# Reading the interface of a minibinder against an ImmA/IrrE peptidase

The starting design is a 66-residue minibinder that lays one strand alongside a strand of its target, an ImmA/IrrE family metallo-endopeptidase from Actinomycetes. Every structure and outcome here is computed, not measured.

Target: MNKAALGRLAKEVRKDYGLSEDVSFDPFRWSGENGIPFVSLRDFTADEAAMRRFLVEKPHVWSAALLRDGRRSLVIYNPERSDERIRSDLTHEVAHFEAEHDPSPAWTGADSSCGGTSKAQEEEAAELAGALLVPQEKAKIAVIKGIAPLVVASRYQVSVEMAIWRMKMSGGYAIRERSRRKWSKTG

Starting binder: MTREELMLAALRYLLDFVDENGDDFDVDHLTVPFPDGSFVILRLAPDARFGDVRRYFRELRREARR

Predicted structure:
Amino acid sequence: MNKAALGRLAKEVRKDYGLSEDVSFDPFRWSGENGIPFVSLRDFTADEAAMRRFLVEKPHVWSAALLRDGRRSLVIYNPERSDERIRSDLTHEVAHFEAEHDPSPAWTGADSSCGGTSKAQEEEAAELAGALLVPQEKAKIAVIKGIAPLVVASRYQVSVEMAIWRMKMSGGYAIRERSRRKWSKTG
Amino acid sequence: MTREELMLAALRYLLDFVDENGDDFDVDHLTVPFPDGSFVILRLAPDARFGDVRRYFRELRREARR
Repeated sequence: MNKAALGRLAKEVRKDYGLSEDVSFDPFRWSGENGIPFVSLRDFTADEAAMRRFLVEKPHVWSAALLRDGRRSLVIYNPERSDERIRSDLTHEVAHFEAEHDPSPAWTGADSSCGGTSKAQEEEAAELAGALLVPQEKAKIAVIKGIAPLVVASRYQVSVEMAIWRMKMSGGYAIRERSRRKWSKTG
Repeated sequence: MTREELMLAALRYLLDFVDENGDDFDVDHLTVPFPDGSFVILRLAPDARFGDVRRYFRELRREARR
């Protein structure tokens, strides 16, 4: 699926949830609507040593975990990440579900087909998640109008890095540059 | 196994894998299958997967130290 198709899918998903283009996508609402639990690792009654490892010692190496148990799915997220990053982490998992990616139950690195999801599926999920969080046209308009990335990040409740990435990939900078050249030529 | 037990077994394995191989490997996720056909996929931090974003972020940190 190409970027244009992923952008249209994101728009359809947002419309199904009644979201205007100025409203941030909420993956927890999606979780409730689709019956796939998104739970904090902190809510487990787990082995204290393992919890300390993932929440205290190495909180920055992981974002979320998908458990597949027959036909049921459960997503565990890392509560030590910022709210903005948790939103994008979980929206990345939403993107896999919405794109109907079917992960392989093989060990990671077993061969070129790798367990889990393919590289192409991960790229699709990243693009779709980005478009769900920050609509493509709103990112482009923000660039053309000179709106700061921090304002975009605040509006859509994403990290500044995510906002910068969405604005960079929007094509708005190329449009703005052509406009500047047009004015300089008419002088 | 309960869903919690499956998750913890997978997390323990993945912690050991990270300790043995470090944080710097070329994969987006790690997968642990179980004999009953269930499995766990651990997603690595997404920001680490985007070279351009990672490079930009590293440069911001360097400038902030000045």

The binder's second strand pairs with the target through backbone hydrogen bonds from Phe39, Ile41 and Arg43. Its first helix rests on a hydrophobic patch including target Leu41, Phe44 and Phe54, and its second helix lies against target Trp165.

Each step mutates the working design, the best binder so far. Only mutations from steps that improve on it are carried forward.

## Step 1: Asp52 to Pro

Binder Asp52, in the second helix, grazes target Trp165. Proline here: keep or toss?

Keep; predicted binding improves. Pro52 also only grazes that tryptophan, so the benefit may come from its rigid ring steadying the start of the helix.

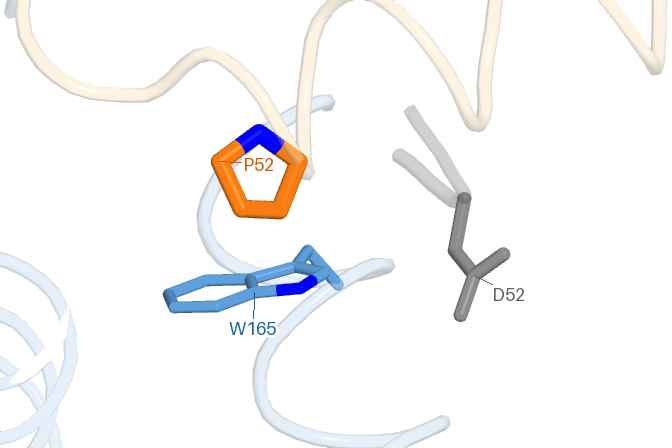
Asp52 to Pro near target Trp165, with the old side chain gray, the new one orange and target residues blue. Here and below, any dashes link polar atoms that lie close in one sampled model; the text goes by what most predictions agree on, which may be fewer bonds.

## Step 2: Asp19 to Glu

In the working design, first-helix Asp19 brushes target Lys58. True or false: glutamate would boost predicted affinity.

False; predicted affinity goes down. Glu19 forms a salt bridge with target Arg53, but binder Phe57 loses its packing against target Glu161 and Ile164, which may outweigh it.

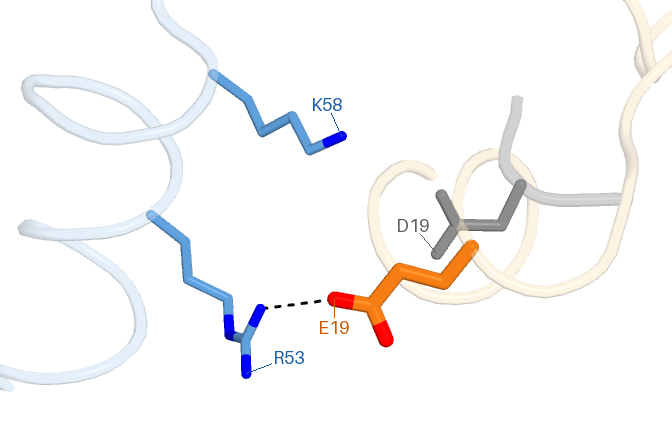
Asp19 to Glu, with target Arg53 and Lys58.

## Step 3: Leu44 to Tyr

Binder Leu44, on the second strand, lightly touches target Val61, Trp62 and Ser63. Is the tyrosine variant predicted to bind more strongly or more weakly?

Far more weakly. Tyr44 makes the same faint contacts, which explain little. Its larger ring may fit poorly within the binder itself.

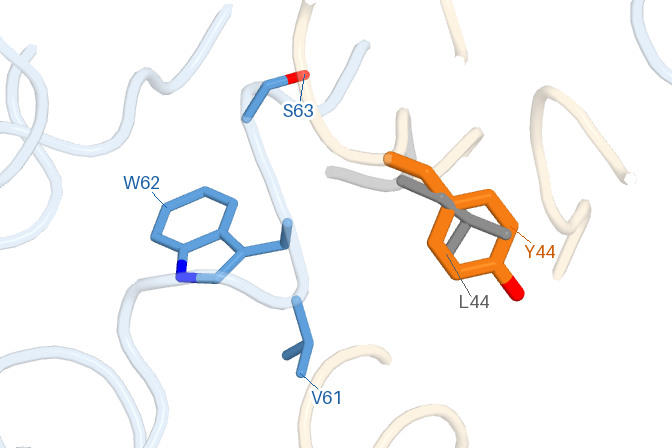
Leu44 to Tyr, with target Val61, Trp62 and Ser63.

## Step 4: Arg43 to Met

Besides pairing with the target's backbone, binder Arg43 forms salt bridges with target Glu93 and Glu122 and a hydrogen bond with His96. Where does methionine belong: stronger, weaker or no change?

No change is predicted, so Arg43 stays. Met43 loses those polar side-chain contacts but retains the backbone bonds to target Ser63 and Ala64 and the packing on Ala64 and Glu93. These may matter more than charge.

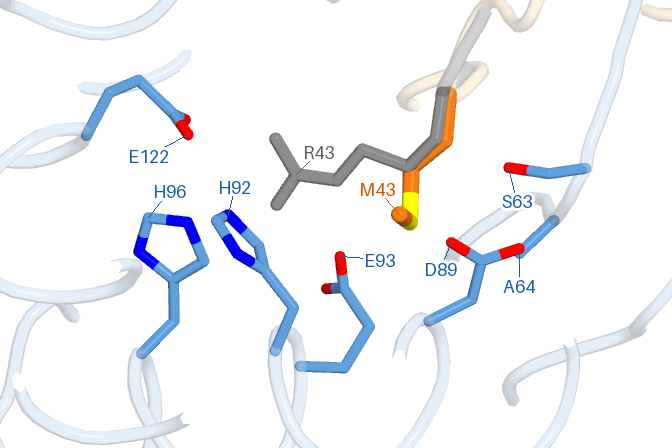
Arg43 to Met, with target Ser63, Ala64, Glu93, His96 and Glu122.

## Step 5: Val40 to Phe and Leu42 to Trp

Binder Val40 rests on target Leu67, while binder Leu42 skims target Ala64 and Ala65. Would phenylalanine and tryptophan hold the target more firmly?

No, less firmly, by the prediction. Phe40 adds target Ala65 and Ile76, and Trp42 meets target Phe54, Trp62 and Ala65. However, binder Met7 loses target Ala65 and Leu67, suggesting that one or both rings crowd the first helix.

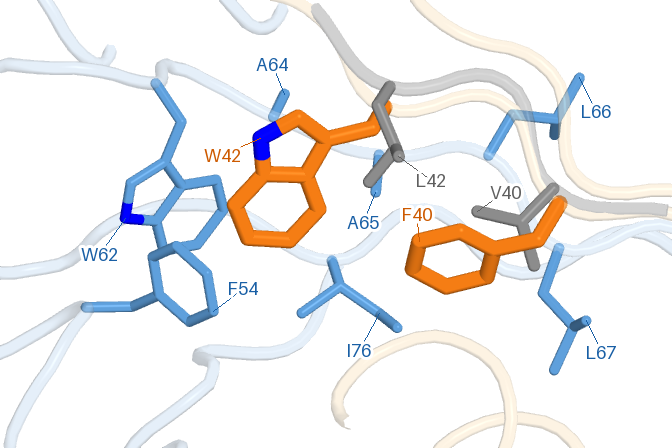
Val40 to Phe and Leu42 to Trp, with target Phe54, Trp62, Ala65, Leu67 and Ile76.

## Step 6: Leu15 to Ala and Arg49 to Tyr

Binder Leu15 lies against target Arg53, Phe54 and Lys58, and Arg49, in a binder loop, meets target Asp89. Is predicted binding worse or better with alanine and tyrosine?

Better, and both carry forward. Ala15 retains only target Phe54, while Tyr49 leans on target Arg85. Binder Asp23 gains bonds to target Lys58 and His60. Removing a positive charge near target Arg85 may help, but neither mutation can be credited alone.

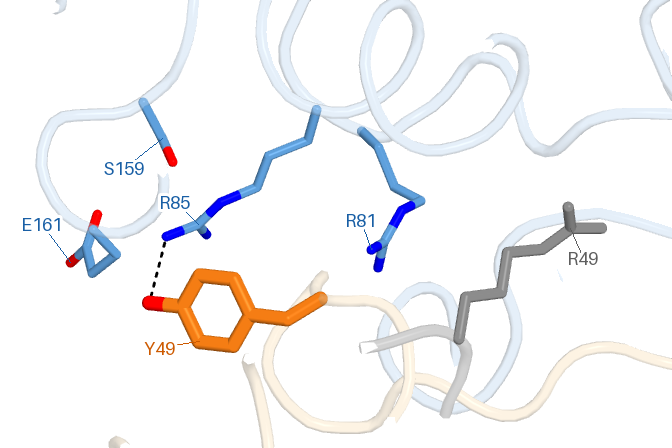
Arg49 to Tyr, with target Arg81, Arg85, Ser159 and Glu161.

## Step 7: Tyr56 to Phe

Binder Tyr56, in the second helix, sits against target Trp165 and Lys168. Phenylalanine: keep or toss?

Either; predicted binding is about the same, so Tyr56 remains. Phe56 holds both contacts and adds target Met169, suggesting that the hydroxyl contributes little.

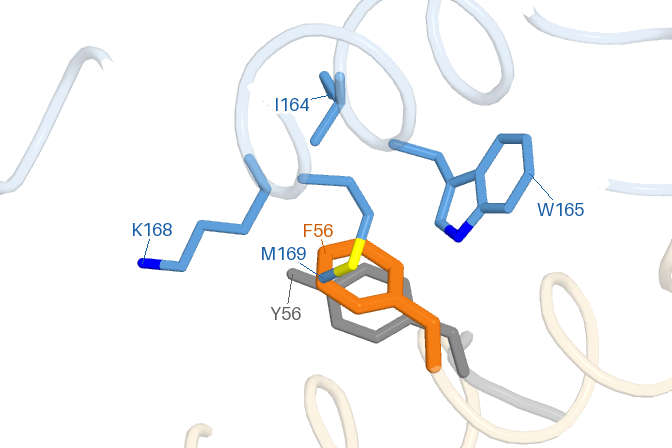
Tyr56 to Phe, with target Trp165, Lys168 and Met169.

## Step 8: Ala45 to Val

Ala45, in a binder loop, shares a backbone hydrogen bond with target Val61. True or false: valine would raise predicted affinity.

False; predicted affinity stays level, and Ala45 remains. The Val45 backbone bonds to target Arg81 and Arg85 instead, apparently an even trade.

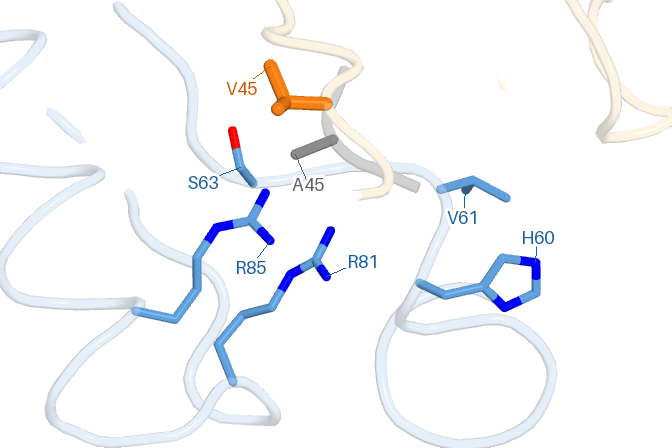
Ala45 to Val, with target Val61, Arg81 and Arg85.

## Step 9: Phe34 to Tyr

Binder Phe34, on the first strand, has no lasting contact with the target. Is the tyrosine variant a stronger or weaker binder in the model?

Weaker. Tyr34 has no lasting contact either, so the interface offers no explanation. The hydroxyl might disturb the binder's own packing.

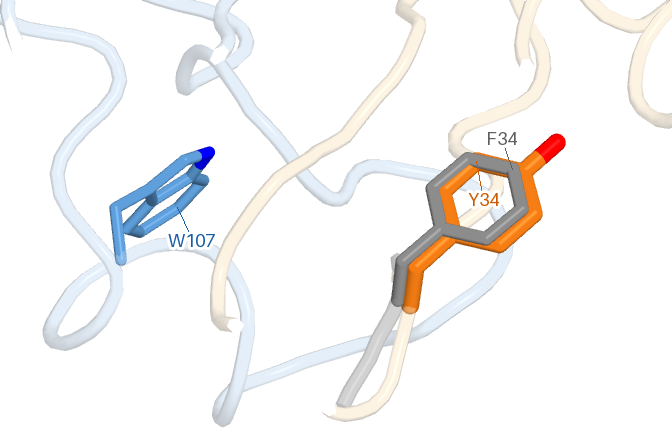
Phe34 to Tyr, with target Trp107.

## Step 10: Leu11 to Tyr and Pro33 to Tyr

Binder Leu11 nestles against target Leu41 and Phe54, and binder Pro33 against target Trp107. Which bin fits the two tyrosines: stronger, weaker or no change?

Weaker, by a large predicted margin. Tyr11 adds target Ala50 and Tyr33 switches to target Pro105, which binder Phe39 loses. Either ring may be too bulky for its site.

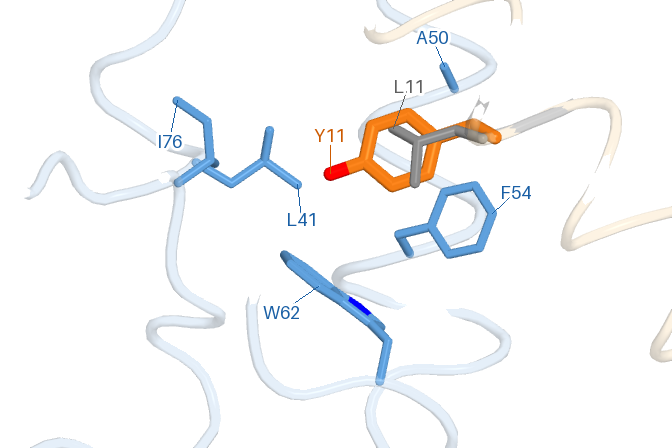
Leu11 to Tyr, with target Leu41, Ala50 and Phe54.

## Step 11: Phe39 to Tyr

Binder Phe39 pairs with the backbone of target Arg68 and contacts that residue, Pro103 and Pro105. Would tyrosine leave the target more firmly bound?

No, about as firmly in the model, so Phe39 stays. Tyr39 loses target Pro105 but preserves the backbone pairing and its other packing, which seem sufficient.

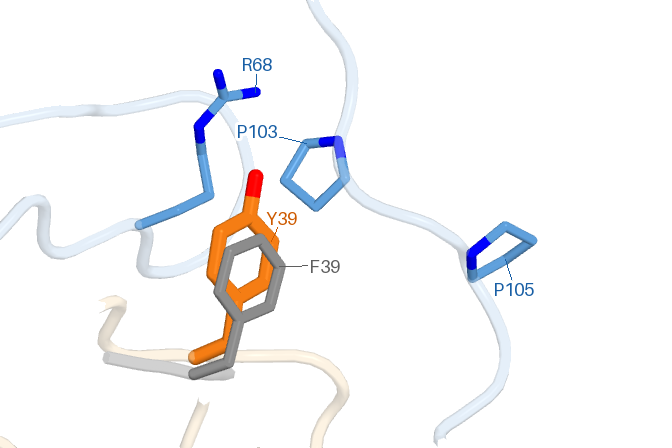
Phe39 to Tyr, with target Arg68, Pro103 and Pro105.

## Step 12: Leu14 to Ser and His29 to Tyr

Binder Leu14 touches target Phe54 and Trp62, and binder His29 bonds to the backbone of target Thr117. Is predicted binding worse or better with serine and tyrosine?

Worse. Ser14 still touches target Phe54 and hydrogen-bonds to Trp62, while Tyr29 spreads over target Gly115, Gly116, Thr117 and Glu122. Losing a hydrophobic side chain beside aromatic rings may outweigh these gains, though the two effects cannot be separated.

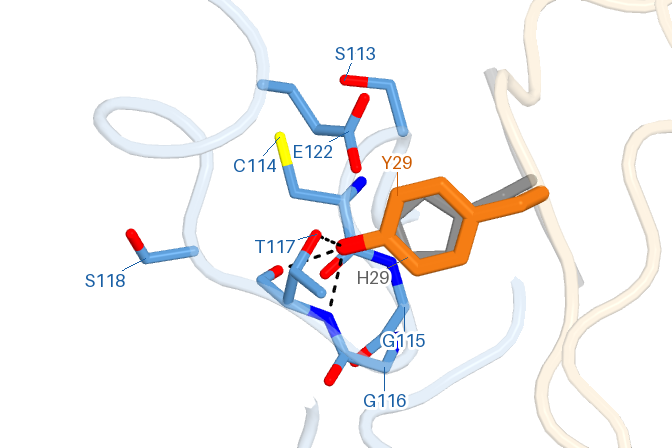
His29 to Tyr, with target Gly115, Gly116, Thr117 and Glu122.

## Step 13: Phe34 to Asp and Val40 to Gln

Binder Phe34 makes no persistent target contact, and binder Val40 rests on target Leu67. Aspartate and glutamine: keep or toss?

Toss; predicted binding worsens sharply, and the binder shifts on the target. Asp34 still has no persistent partner, while Gln40 loses target Leu67 and bonds to the Arg68 backbone. Making two hydrophobic strand positions polar may unsettle the fold, the interface or both.

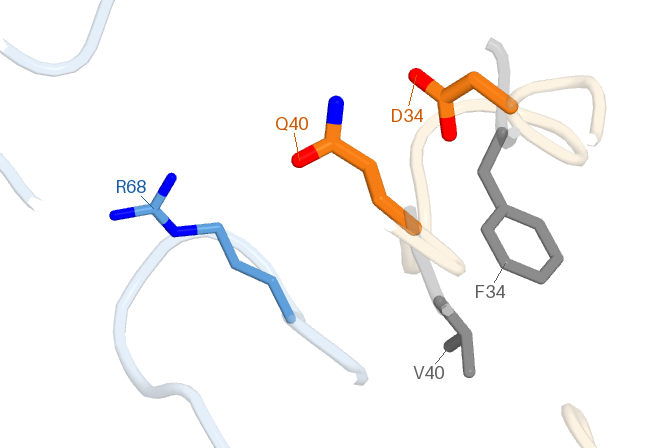
Phe34 to Asp and Val40 to Gln, with target Arg68.

## Step 14: Tyr49 to Glu

Binder Tyr49 leans on target Arg85. True or false: glutamate would boost predicted affinity.

True; predicted affinity rises, and Glu49 joins the working design. It hydrogen-bonds to target Ser88 and Ser159 and touches Met162, while binder Asp47 gains a backbone bond with target His60. A carboxylate suits serine hydroxyls, apparently enough to offset the like charge of nearby target Asp89.

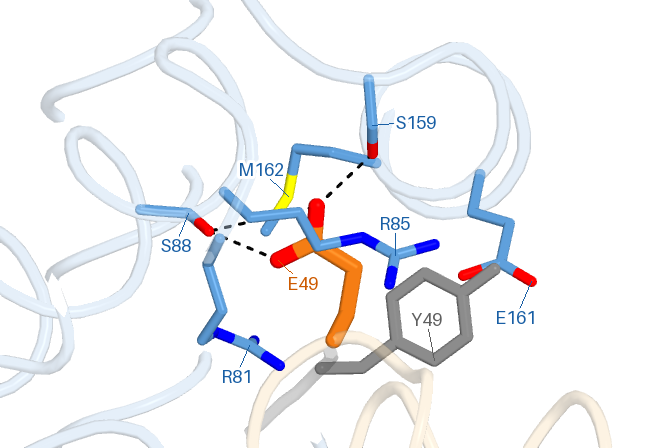
Tyr49 to Glu, with target Arg85, Ser88, Ser159 and Met162.

## Step 15: Leu6 to Met and Leu8 to Ser

In the first helix, binder Leu6 contacts target Leu67, and binder Leu8 contacts target Asp47. With methionine and serine, is the modelled binder stronger or weaker?

Stronger, and both are kept. Met6 stays on target Leu67, Ser8 hydrogen-bonds to the backbone of target Asp47, and binder Met7 gains target Ala46 and Leu67. The helix may settle more snugly, through either mutation or both.

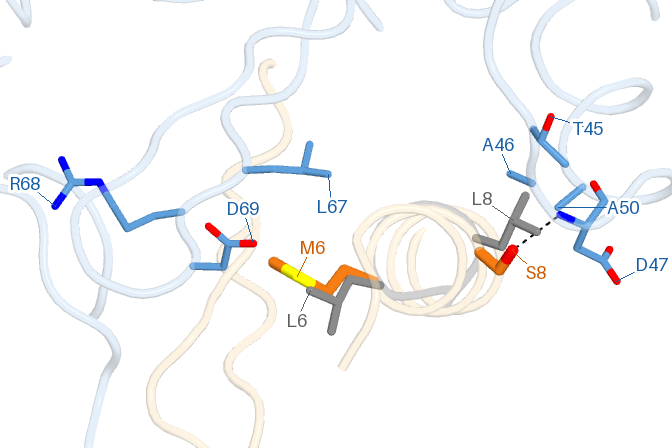
Leu6 to Met and Leu8 to Ser, with target Ala46, Asp47 and Leu67.

## Step 16: Tyr13 to Ala and Phe39 to Tyr

Binder Tyr13 has no stable target contact, while binder Phe39 meets target Arg68, Pro103, Ser104 and Pro105. How do alanine and tyrosine sort: stronger, weaker or no change?

No change is predicted, so neither is adopted. Ala13 also lacks stable contact, and Tyr39 retains target Arg68 and Pro103. Together with step 11, this suggests that both mutations are tolerated.

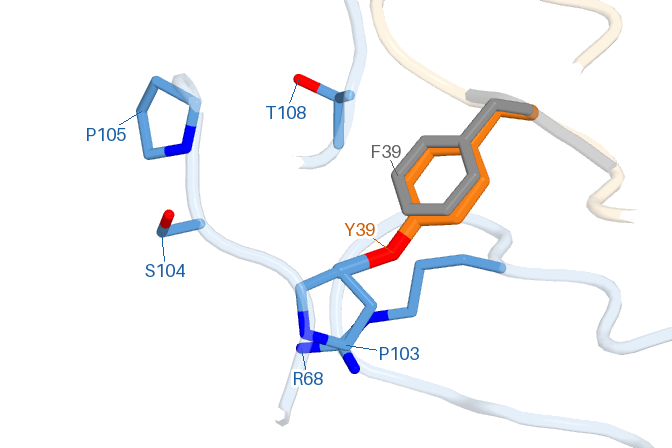
Phe39 to Tyr, with target Arg68, Pro103, Ser104 and Pro105.

## The final design and what the target wants

The best variant comes from step 15 and is predicted to bind far better than the start. It carries Leu6 to Met, Leu8 to Ser, Leu15 to Ala, Arg49 to Glu and Asp52 to Pro.

Final binder: MTREEMMSAALRYLADFVDENGDDFDVDHLTVPFPDGSFVILRLAPDAEFGPVRRYFRELRREARR

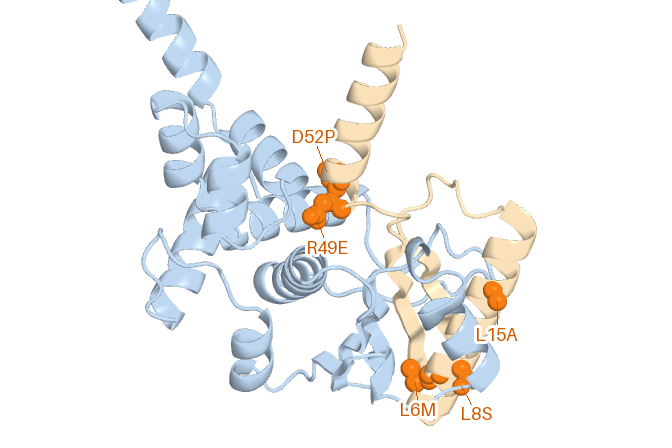
The final complex, with the target pale blue, the binder pale orange and side chains that differ from the start as orange spheres.

The predictions favor a binder strand paired with the target's backbone through positions 39, 41 and 43. Its side chains have some freedom: phenylalanine or tyrosine at 39, arginine or methionine at 43. Alongside, medium-sized hydrophobic residues at binder positions 6, 7, 11, 14 and 40 cover the surface around target Leu41, Phe54 and Leu67.

They also favor glutamate at binder position 49, facing target Arg85, Ser88 and Ser159, and proline at binder position 52. Tyrosine and phenylalanine serve about equally at 56. Small residues at 8 and 15 appear in improved variants, though only as parts of paired mutations.

The predictions argue against tyrosine at binder positions 34 and 44. Paired mutations suggest, less certainly, avoiding large rings at 11, 29, 33, 40 and 42, and polar replacements at 14, 34 and 40. Extra contacts at one position are no assurance of better predicted binding.